Mutations in a minibinder against a Phenylobacterium DUF6265 family protein

A tyrosine set in a loop, beside an aspartate, is the landmark of this site on a DUF6265 family protein from Phenylobacterium. Nearby strands present both hydrophobic and charged side chains, and the binder facing them has 66 residues in three helices. All structures here are computed, as is the direction of every change in binding, and no measurement has confirmed them.

Target sequence, possibly one domain of the protein: MRFLLAGAAALSLAASTGWAAEPTDPLAWYDGTWCTPVGPRQICERWGPPMAGLKVGTSQAVKDGKTVEIELVTIDISGPRAQVQVSINGRPPIPFAETARTATSMTFENPNHDYPQRIRYWREGELLKAEISMLDGSRANGWSYTRVQ

Starting binder: MSELTSKIFDLLDEEMEKLMQEGNEEALDEAEDLMFEFLSLHASGADEEELKEFEKKFQKFAERQQ

Computed backbone of the complex, before any changes:
């Protein structure tokens, strides 16, 4: 790794390897390249580990061979509740705040947004499940991803 | 949610429920495609004229299922 310049020999020092410089990632279960089934429409999300407490990810939706939506998403995990910013098609970001989390799920909400007001992600075995809705769960729309890388 | 956006969402949702109960899998898939298109238009900042044009497209689909 370019940033750790400790080299392979430094990895034998248990004290240096046992003290992580980065915060624990409570959303590591969300990392990967995730896609809905191949078909006339498909959504893929790409996520990796955080740098300096910030996770950065993308989403791309394709319909009939054309990209119809892109998202740039940041998740700031440096505080006690994660803070999400969603930029759709280059528009100004829309904020969402974490309201619930388990070891394999997360819920983000913005009661002042038109739609969605609630975003939920969770794991079901090998699947990553997503749902958007109003704050009370009405008008829910969801989909399932599988890991592709 | 604006009044027009809520109306279109609810019409799509009602049609999908109807098609599901009828077991019309091909039409249900088409209705799900329309819901995807609607949500993408909304997320992209579609104006009232664009949403009204989508509503006309949906109504033509719904009439074919009568």
């Amino acid at each position: 790794m370019r940033f750790l310049l400790a080299g392979a020999a430094a990895l034998s020092l248990a004290a240096s390897t046992g003290w992580a410089a980065e915060p624990t990632d409570p959303l590591a279960w969300y990392d990967g390249t995730w896609c809905t089934p191949v078909g006339p429409r498909q959504i893929c999300e790409r996520w990796g580990p955080p740098m300096a407490g910030l996770k950065v990810g993308t989403s791309q939706a394709v319909k009939d061979g054309k990209t119809v939506e892109i998202e740039l998403v940041t998740i700031d995990i440096s505080g006690p509740r994660a803070q999400v910013q969603v930029s759709i098609n280059g528009r100004p970001p829309i904020p969402f705040a974490e309201t619930a989390r388990t070891a394999t799920s997360m819920t983000f909400e913005n009661p002042n947004h038109d739609y969605p007001q609630r975003i939920r992600y969770w794991r079901e075995g090998e699947l990553l499940k997503a749902e958007i809705s109003m704050l009370d769960g009405s008008r829910a729309n969801g989909w399932s991803y599988t890991r592709v890388q | 949610m604006s009044e027009l956006t809520s109306k279109i969402f609810d019409l799509l949702d009602e049609e999908m429920e109807k098609l599901m109960q009828e077991g019309n899998e091909e039409a249900l898939d088409e209705a799900e495609d329309l819901m995807f298109e609607f949500l993408s238009l909304h997320a992209s900042g579609a104006d009232e004229e664009e949403l009204k044009e989508f509503e006309k497209k949906f109504q033509k689909f719904a009439e074919r299922q009568q």

In the starting model, binder Met1 and Phe9 in the N-terminal region and Leu39 and His42 on helix 2 gather around that tyrosine, target Tyr115. Binder Asp10, Asp33 and Glu37 form salt bridges with target Arg139, Arg41 and Lys63, respectively, while binder Phe36 rests on the strands. All mutations are in the binder. Each variant is built on and compared with the best design so far, initially the starting binder.

The first variant combines Asp33→Lys and Leu39→His on helix 2, and is predicted to diminish binding. Lys33 has no lasting target contact, whereas the aspartate paired with target Arg41. His39 stays against target Tyr115 but gives up the leucine's contact with Asn141, and the binder sits differently. Placing a positive charge near an arginine is a plausible cause, though the two mutations cannot be separated.

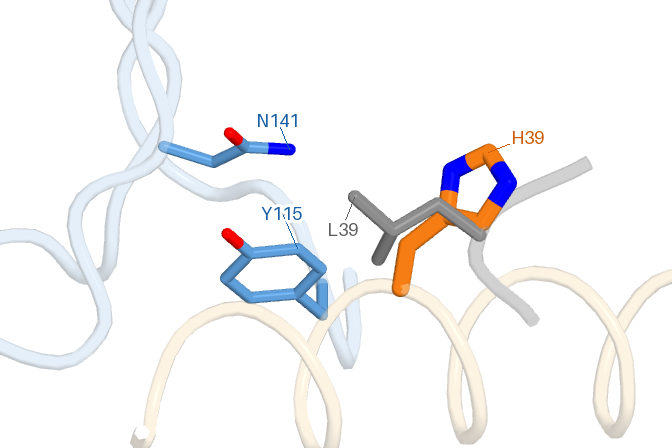
Leu39→His near target Tyr115 and Asn141, with the old side chain gray, the new one orange and target residues blue. Dashes in these pictures mark polar contacts in a single prediction; only those that persist from model to model count as bonds in the text.

With Phe9→Leu and Asp10→Leu on helix 1, computed binding goes down sharply. No reliable bound arrangement emerges, so the new contacts are unknown. The variant removes both an aromatic ring that lay against target Tyr115 and Arg139 and the carboxylate that paired with Arg139.

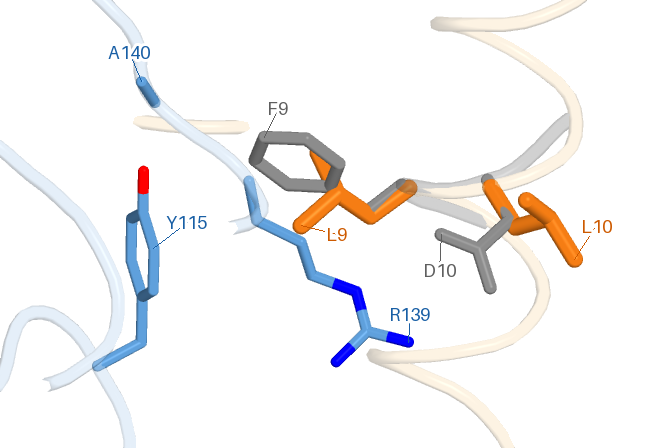
Phe9→Leu and Asp10→Leu laid onto the earlier design's pose, with target Tyr115, Arg139 and Ala140.

At the same positions, Phe9→Ser and Asp10→Tyr are predicted to diminish binding greatly. Again the binder cannot be placed with confidence. Serine is probably too small to cover target Tyr115, and tyrosine offers Arg139 a ring but no negative charge; either could matter.

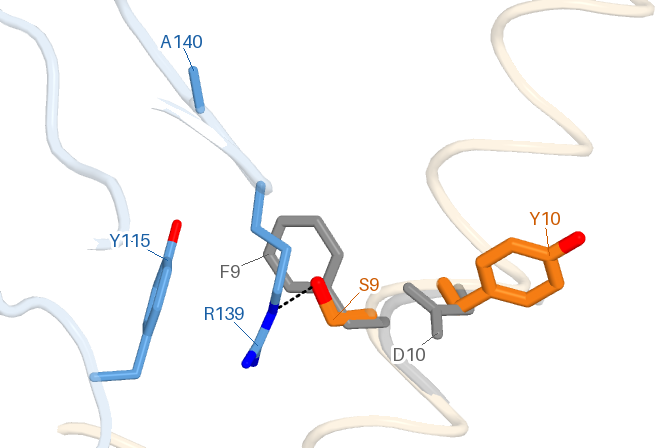
Phe9→Ser and Asp10→Tyr beside target Tyr115, Arg139 and Ala140.

Leu39→Phe, on helix 2, is predicted to boost binding. The phenylalanine keeps the leucine's contacts with target Tyr115 and Asn141 and also reaches Ile132, suggesting that a broader hydrophobic side chain fills this space better. Binder Ser2 and Thr5 gain hydrogen bonds to target Asp114, while Met1 loses its hold on Asp114 and Tyr115, and Ser44 its hydrogen bond to target Asn89. This becomes the best design so far.

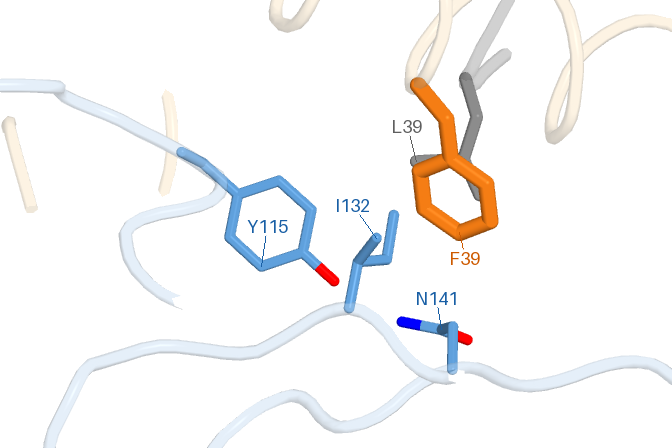
Leu39→Phe among target Tyr115, Ile132 and Asn141.

When Met1→Trp at the N-terminus joins Thr5→Lys on helix 1, computed binding goes down. Met1 lay against target Met134 and Arg139, but the tryptophan lies on Asp114 and Tyr115. Lys5 only grazes target Asp114, to which the threonine was hydrogen bonded. The binder shifts, Ser2 loses its hydrogen bonds to Asp114, and Phe9 leaves Tyr115. New contacts along helix 2 apparently do not compensate, and neither mutation is kept.

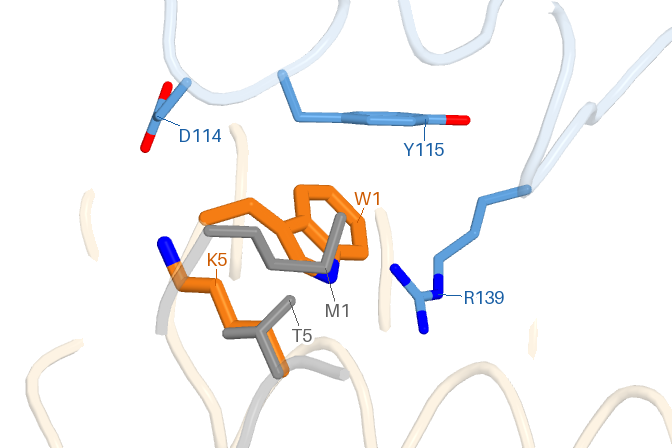
Met1→Trp and Thr5→Lys with target Asp114, Tyr115 and Arg139, the old binder laid onto the new pose.

Computed binding goes up with Ala43→Gly on helix 2. Both residues only brush target Ile88, Ile94, His113 and Tyr115, so their own contacts do not explain the gain. Neighboring binder Ser44 now leans on target Arg91, and removing the methyl group may let this end of the helix settle closer. Gly43 joins Phe39 in the best design so far.

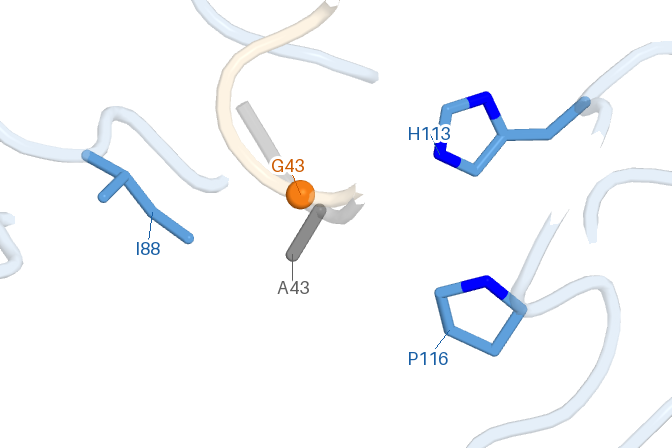
Ala43→Gly near target Ile88, His113 and Pro116.

Met35→Ala, also on helix 2, leaves predicted binding about the same. The methionine was marginally in touch with target Asn141 and the alanine has no lasting contact, so that touch seems to contribute little. Met35 is retained.

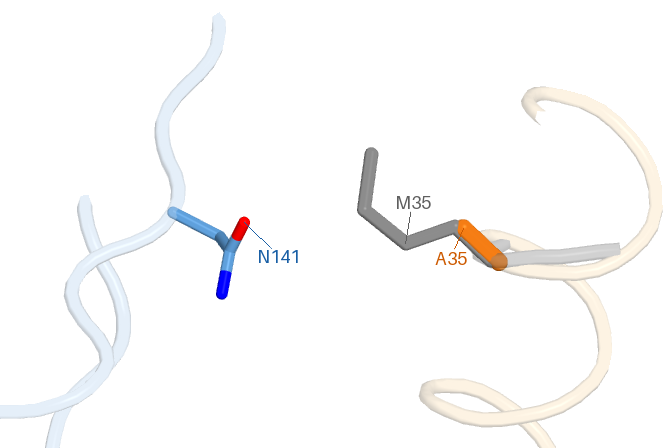
Met35→Ala beside target Asn141.

On helix 1, Asp10→Gly is predicted to diminish binding. The salt bridge to target Arg139 gives way to a faint contact. Binder Met1 also leaves Arg139, and Phe39 leaves target Ile132 and Trp143, although His42 gains a hydrogen bond to the Tyr115 backbone. This single mutation supports a role for the charge pair, though glycine may also loosen the helix. Asp10 stays.

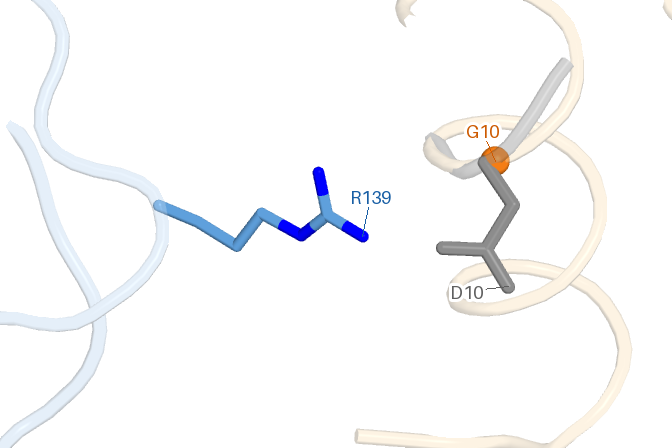
Asp10→Gly opposite target Arg139.

Gly45→Thr, in the loop after helix 2, sends computed binding steeply down. The glycine barely reached target Arg91 and Ile94, and the variant has no trustworthy pose, so contacts offer little explanation. The turn may need a backbone conformation that glycine adopts easily and a branched residue does not.

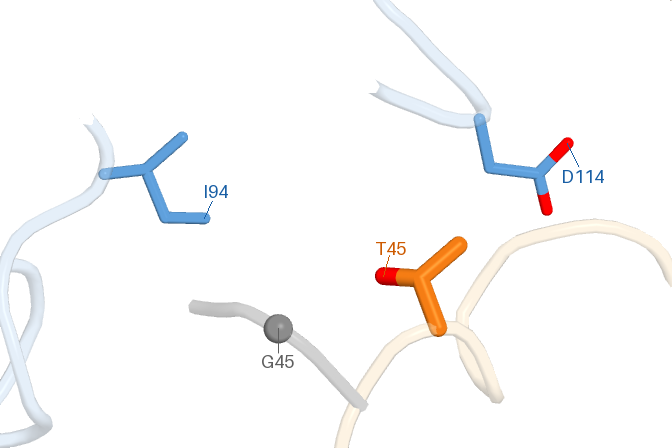
Gly45→Thr laid onto the earlier design's pose, with target Ile94 and Asp114.

A large drop in binding is predicted for Leu51→Asn on helix 3. The leucine only skimmed target Asp114, and the asparagine has no persistent contact. Binder His42 comes off target Tyr115, while Ser44 gains a hydrogen bond to Arg91. These changes seem small for such a loss; leucine may instead support the binder's own hydrophobic packing, for which a polar amide is poorly suited.

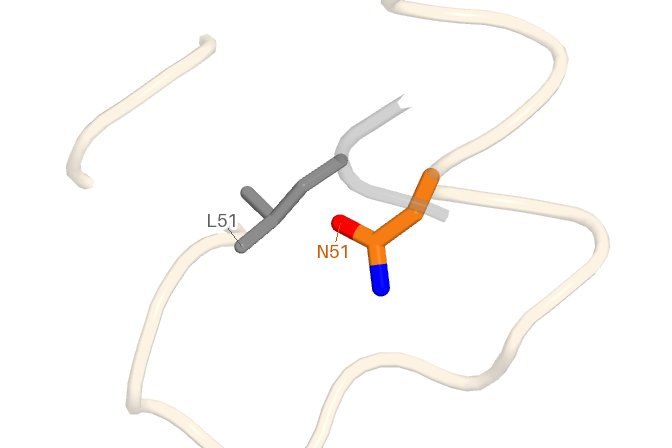
Leu51→Asn, with the old binder laid onto the new pose and no target residue close enough to draw.

With Asp10→Trp, computed binding goes down by a wide margin. The carboxylate that paired with target Arg139 is gone, and no dependable complex is found. Every variant lacking Asp10 fares worse, and since tryptophan does more harm than glycine, bulk probably adds to the cost of losing the charge.

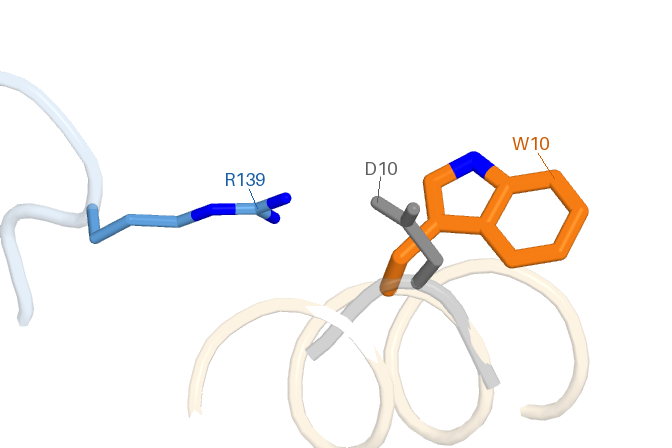
Asp10→Trp laid onto the earlier design's pose, with target Arg139.

Pairing Met1→Trp with Glu32→Ile on helix 2 is predicted to diminish binding severely. The variant cannot be positioned reliably. It replaces the flexible side chain lying on target Met134 and Arg139 and removes the salt bridge from binder Glu32 to target Arg41. Trp1 has now appeared in two unfavorable variants, but never alone, so its share is uncertain.

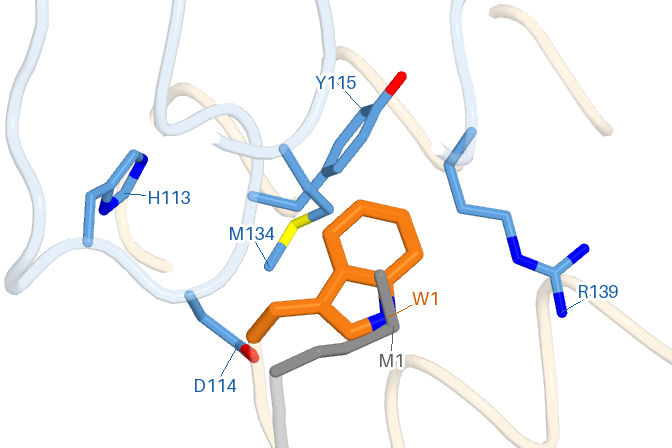
Met1→Trp laid onto the earlier design's pose, with target His113, Asp114, Tyr115, Met134 and Arg139.

Ser44→Ala on helix 2 and Glu48→Lys on helix 3 together are predicted to boost binding. Ala44 still rests on target Ile88 and Arg91, without the backbone hydrogen bond to Arg91, and binder His42 loses its hydrogen bond to target Asp114. Neither residue at position 48 holds a target contact. The contacts do not account for the gain, which might reflect alanine's preference for helices or the binder's reduced negative charge. Both mutations enter the best design so far.

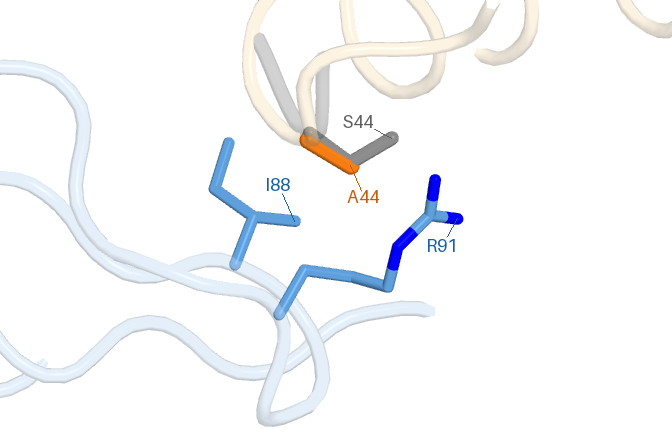
Ser44→Ala against target Ile88 and Arg91.

For Phe36→Asp on helix 2, computed binding goes far down. The ring covered target Ile43, Ala61 and Glu69, and without it no credible pose is obtained. A short, charged side chain is likely a poor match for a largely hydrophobic patch bordered by a glutamate.

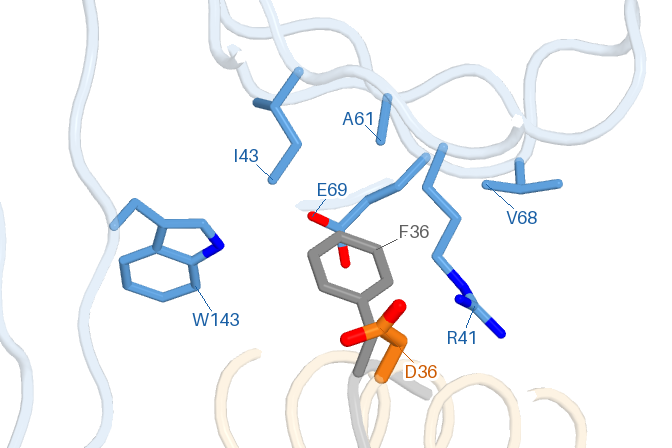
Phe36→Asp among target Arg41, Ile43, Ala61, Val68, Glu69 and Trp143.

Ser6→Tyr, on helix 1, is predicted to diminish binding strongly. The serine scarcely met target Arg139, whereas the tyrosine lies against both Met134 and Arg139. However, binder Met1 loses Arg139 and Ser2 loses its hydrogen bonds to target Asp114. Despite added contacts on helix 2, the large ring appears to displace the N-terminus, showing how a new contact can cost more useful ones.

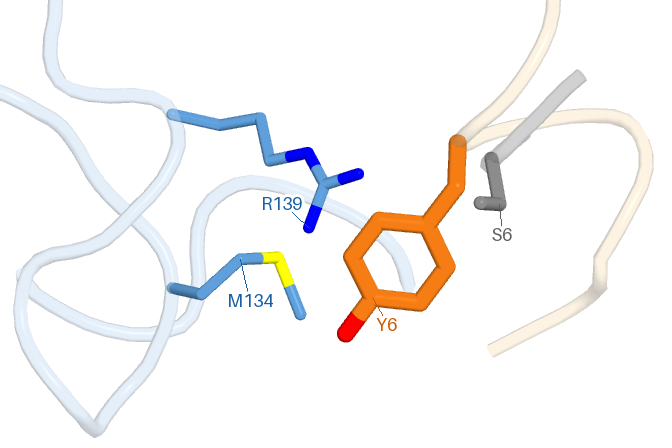
Ser6→Tyr beside target Met134 and Arg139.

Computed binding goes down with Leu51→Ala on helix 3. The slight touch on target Asp114 disappears, and binder His42 no longer rests on Asp114. Both replacements of Leu51 thus disturb His42, consistent with the leucine bracing this corner of the binder. Alanine may cost less than asparagine because it is nonpolar and favors a helix.

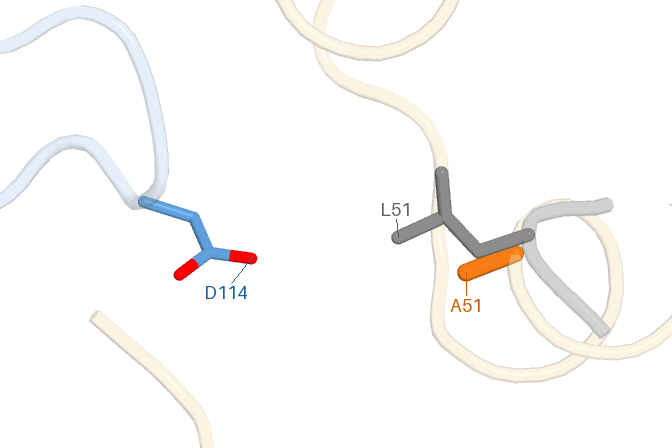
Leu51→Ala near target Asp114.

The combination of His42→Leu on helix 2 and Glu49→Lys on helix 3 is predicted to boost binding. Leu42 keeps the backbone hydrogen bond to target His113 and the contact with Tyr115, but not the contact with Asp114. Position 49 has no lasting target contact before or after. Binder Met1 gains target Tyr115 and Phe36 gains Val68, while Ser2 loses a hydrogen bond to Asp114 and Phe39 leaves Trp143. A more hydrophobic neighbor may suit the tyrosine ring, but the charge reversal could also contribute. Both mutations are carried into the best design so far.

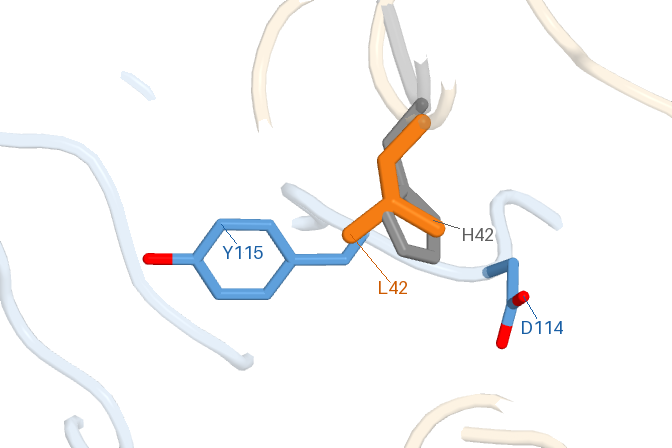
His42→Leu beside target Asp114 and Tyr115.

Met16→Phe on helix 1 with Glu63→Lys on helix 3 makes little difference to computed binding. Neither position engages the target steadily in either form, and the pair is not adopted.

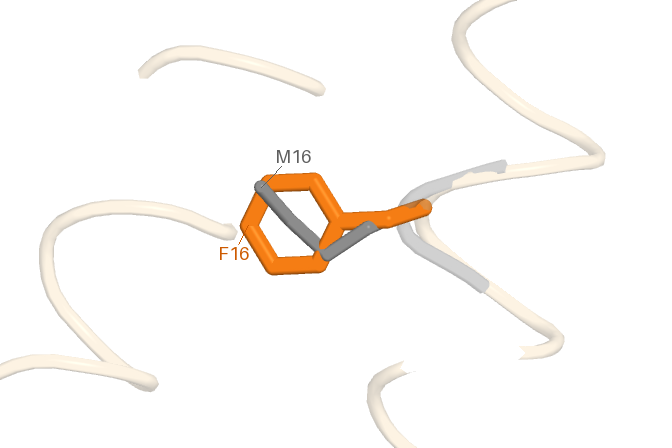
Met16→Phe, with no target residue close enough to draw.

Predicted binding is essentially unchanged by Glu14→Lys on helix 1. Neither side chain keeps a contact with the target, and Glu14 stays. Replacing a glutamate with lysine away from the interface is evidently not enough in itself.

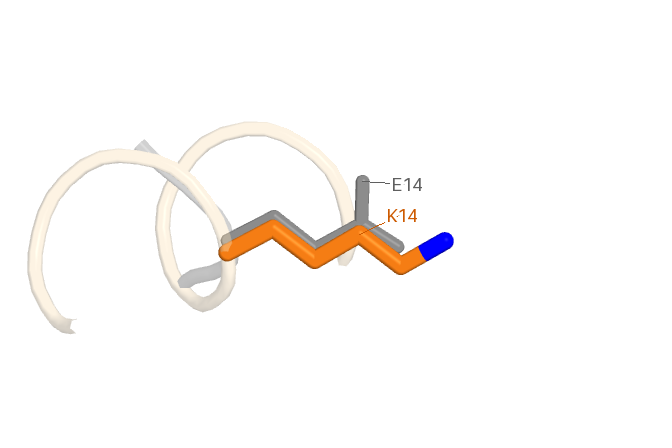
Glu14→Lys, with no target residue near enough to be shown.

The best design overall carries Leu39→Phe, His42→Leu, Ala43→Gly, Ser44→Ala, Glu48→Lys and Glu49→Lys. It is predicted to bind far better than the starting binder, and its interface is modelled with confidence.

Final binder: MSELTSKIFDLLDEEMEKLMQEGNEEALDEAEDLMFEFFSLLGAGADKKELKEFEKKFQKFAERQQ

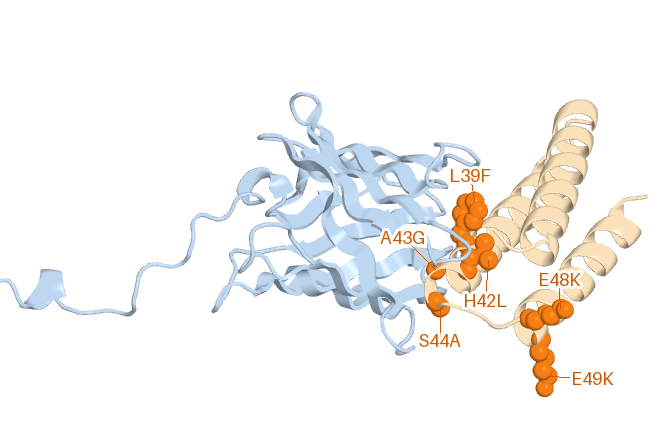
The final complex, with the target pale blue, the binder pale orange and side chains that differ from the start as orange spheres.

For this target, the predictions favor hydrophobic side chains around Tyr115, supplied by binder Met1, Phe9, Phe39 and Leu42; the clearest evidence is for phenylalanine over leucine at position 39. They also favor the ring of binder Phe36 over the strands at target Ala61, Val68 and Glu69. Acidic side chains meet the surrounding basic residues: binder Asp10 and Asp13 pair with target Arg139, Asp29 and Asp33 with Arg41 and Lys63, Glu32 with Arg41, and Glu50 with Arg91. Of these, only Asp10 is tested alone. Binder Ser2 and Thr5 hydrogen bond to target Asp114, and Ser40 to Glu69.

The predictions further favor small residues at binder positions 43 to 45, facing target Ile88, Arg91 and Ile94, and a leucine at position 51 despite its slight contact with the target. They argue against removing the charge at position 10, placing an acid at 36, branching the glycine at 45, or crowding the N-terminus with a large ring at 6 and possibly at 1.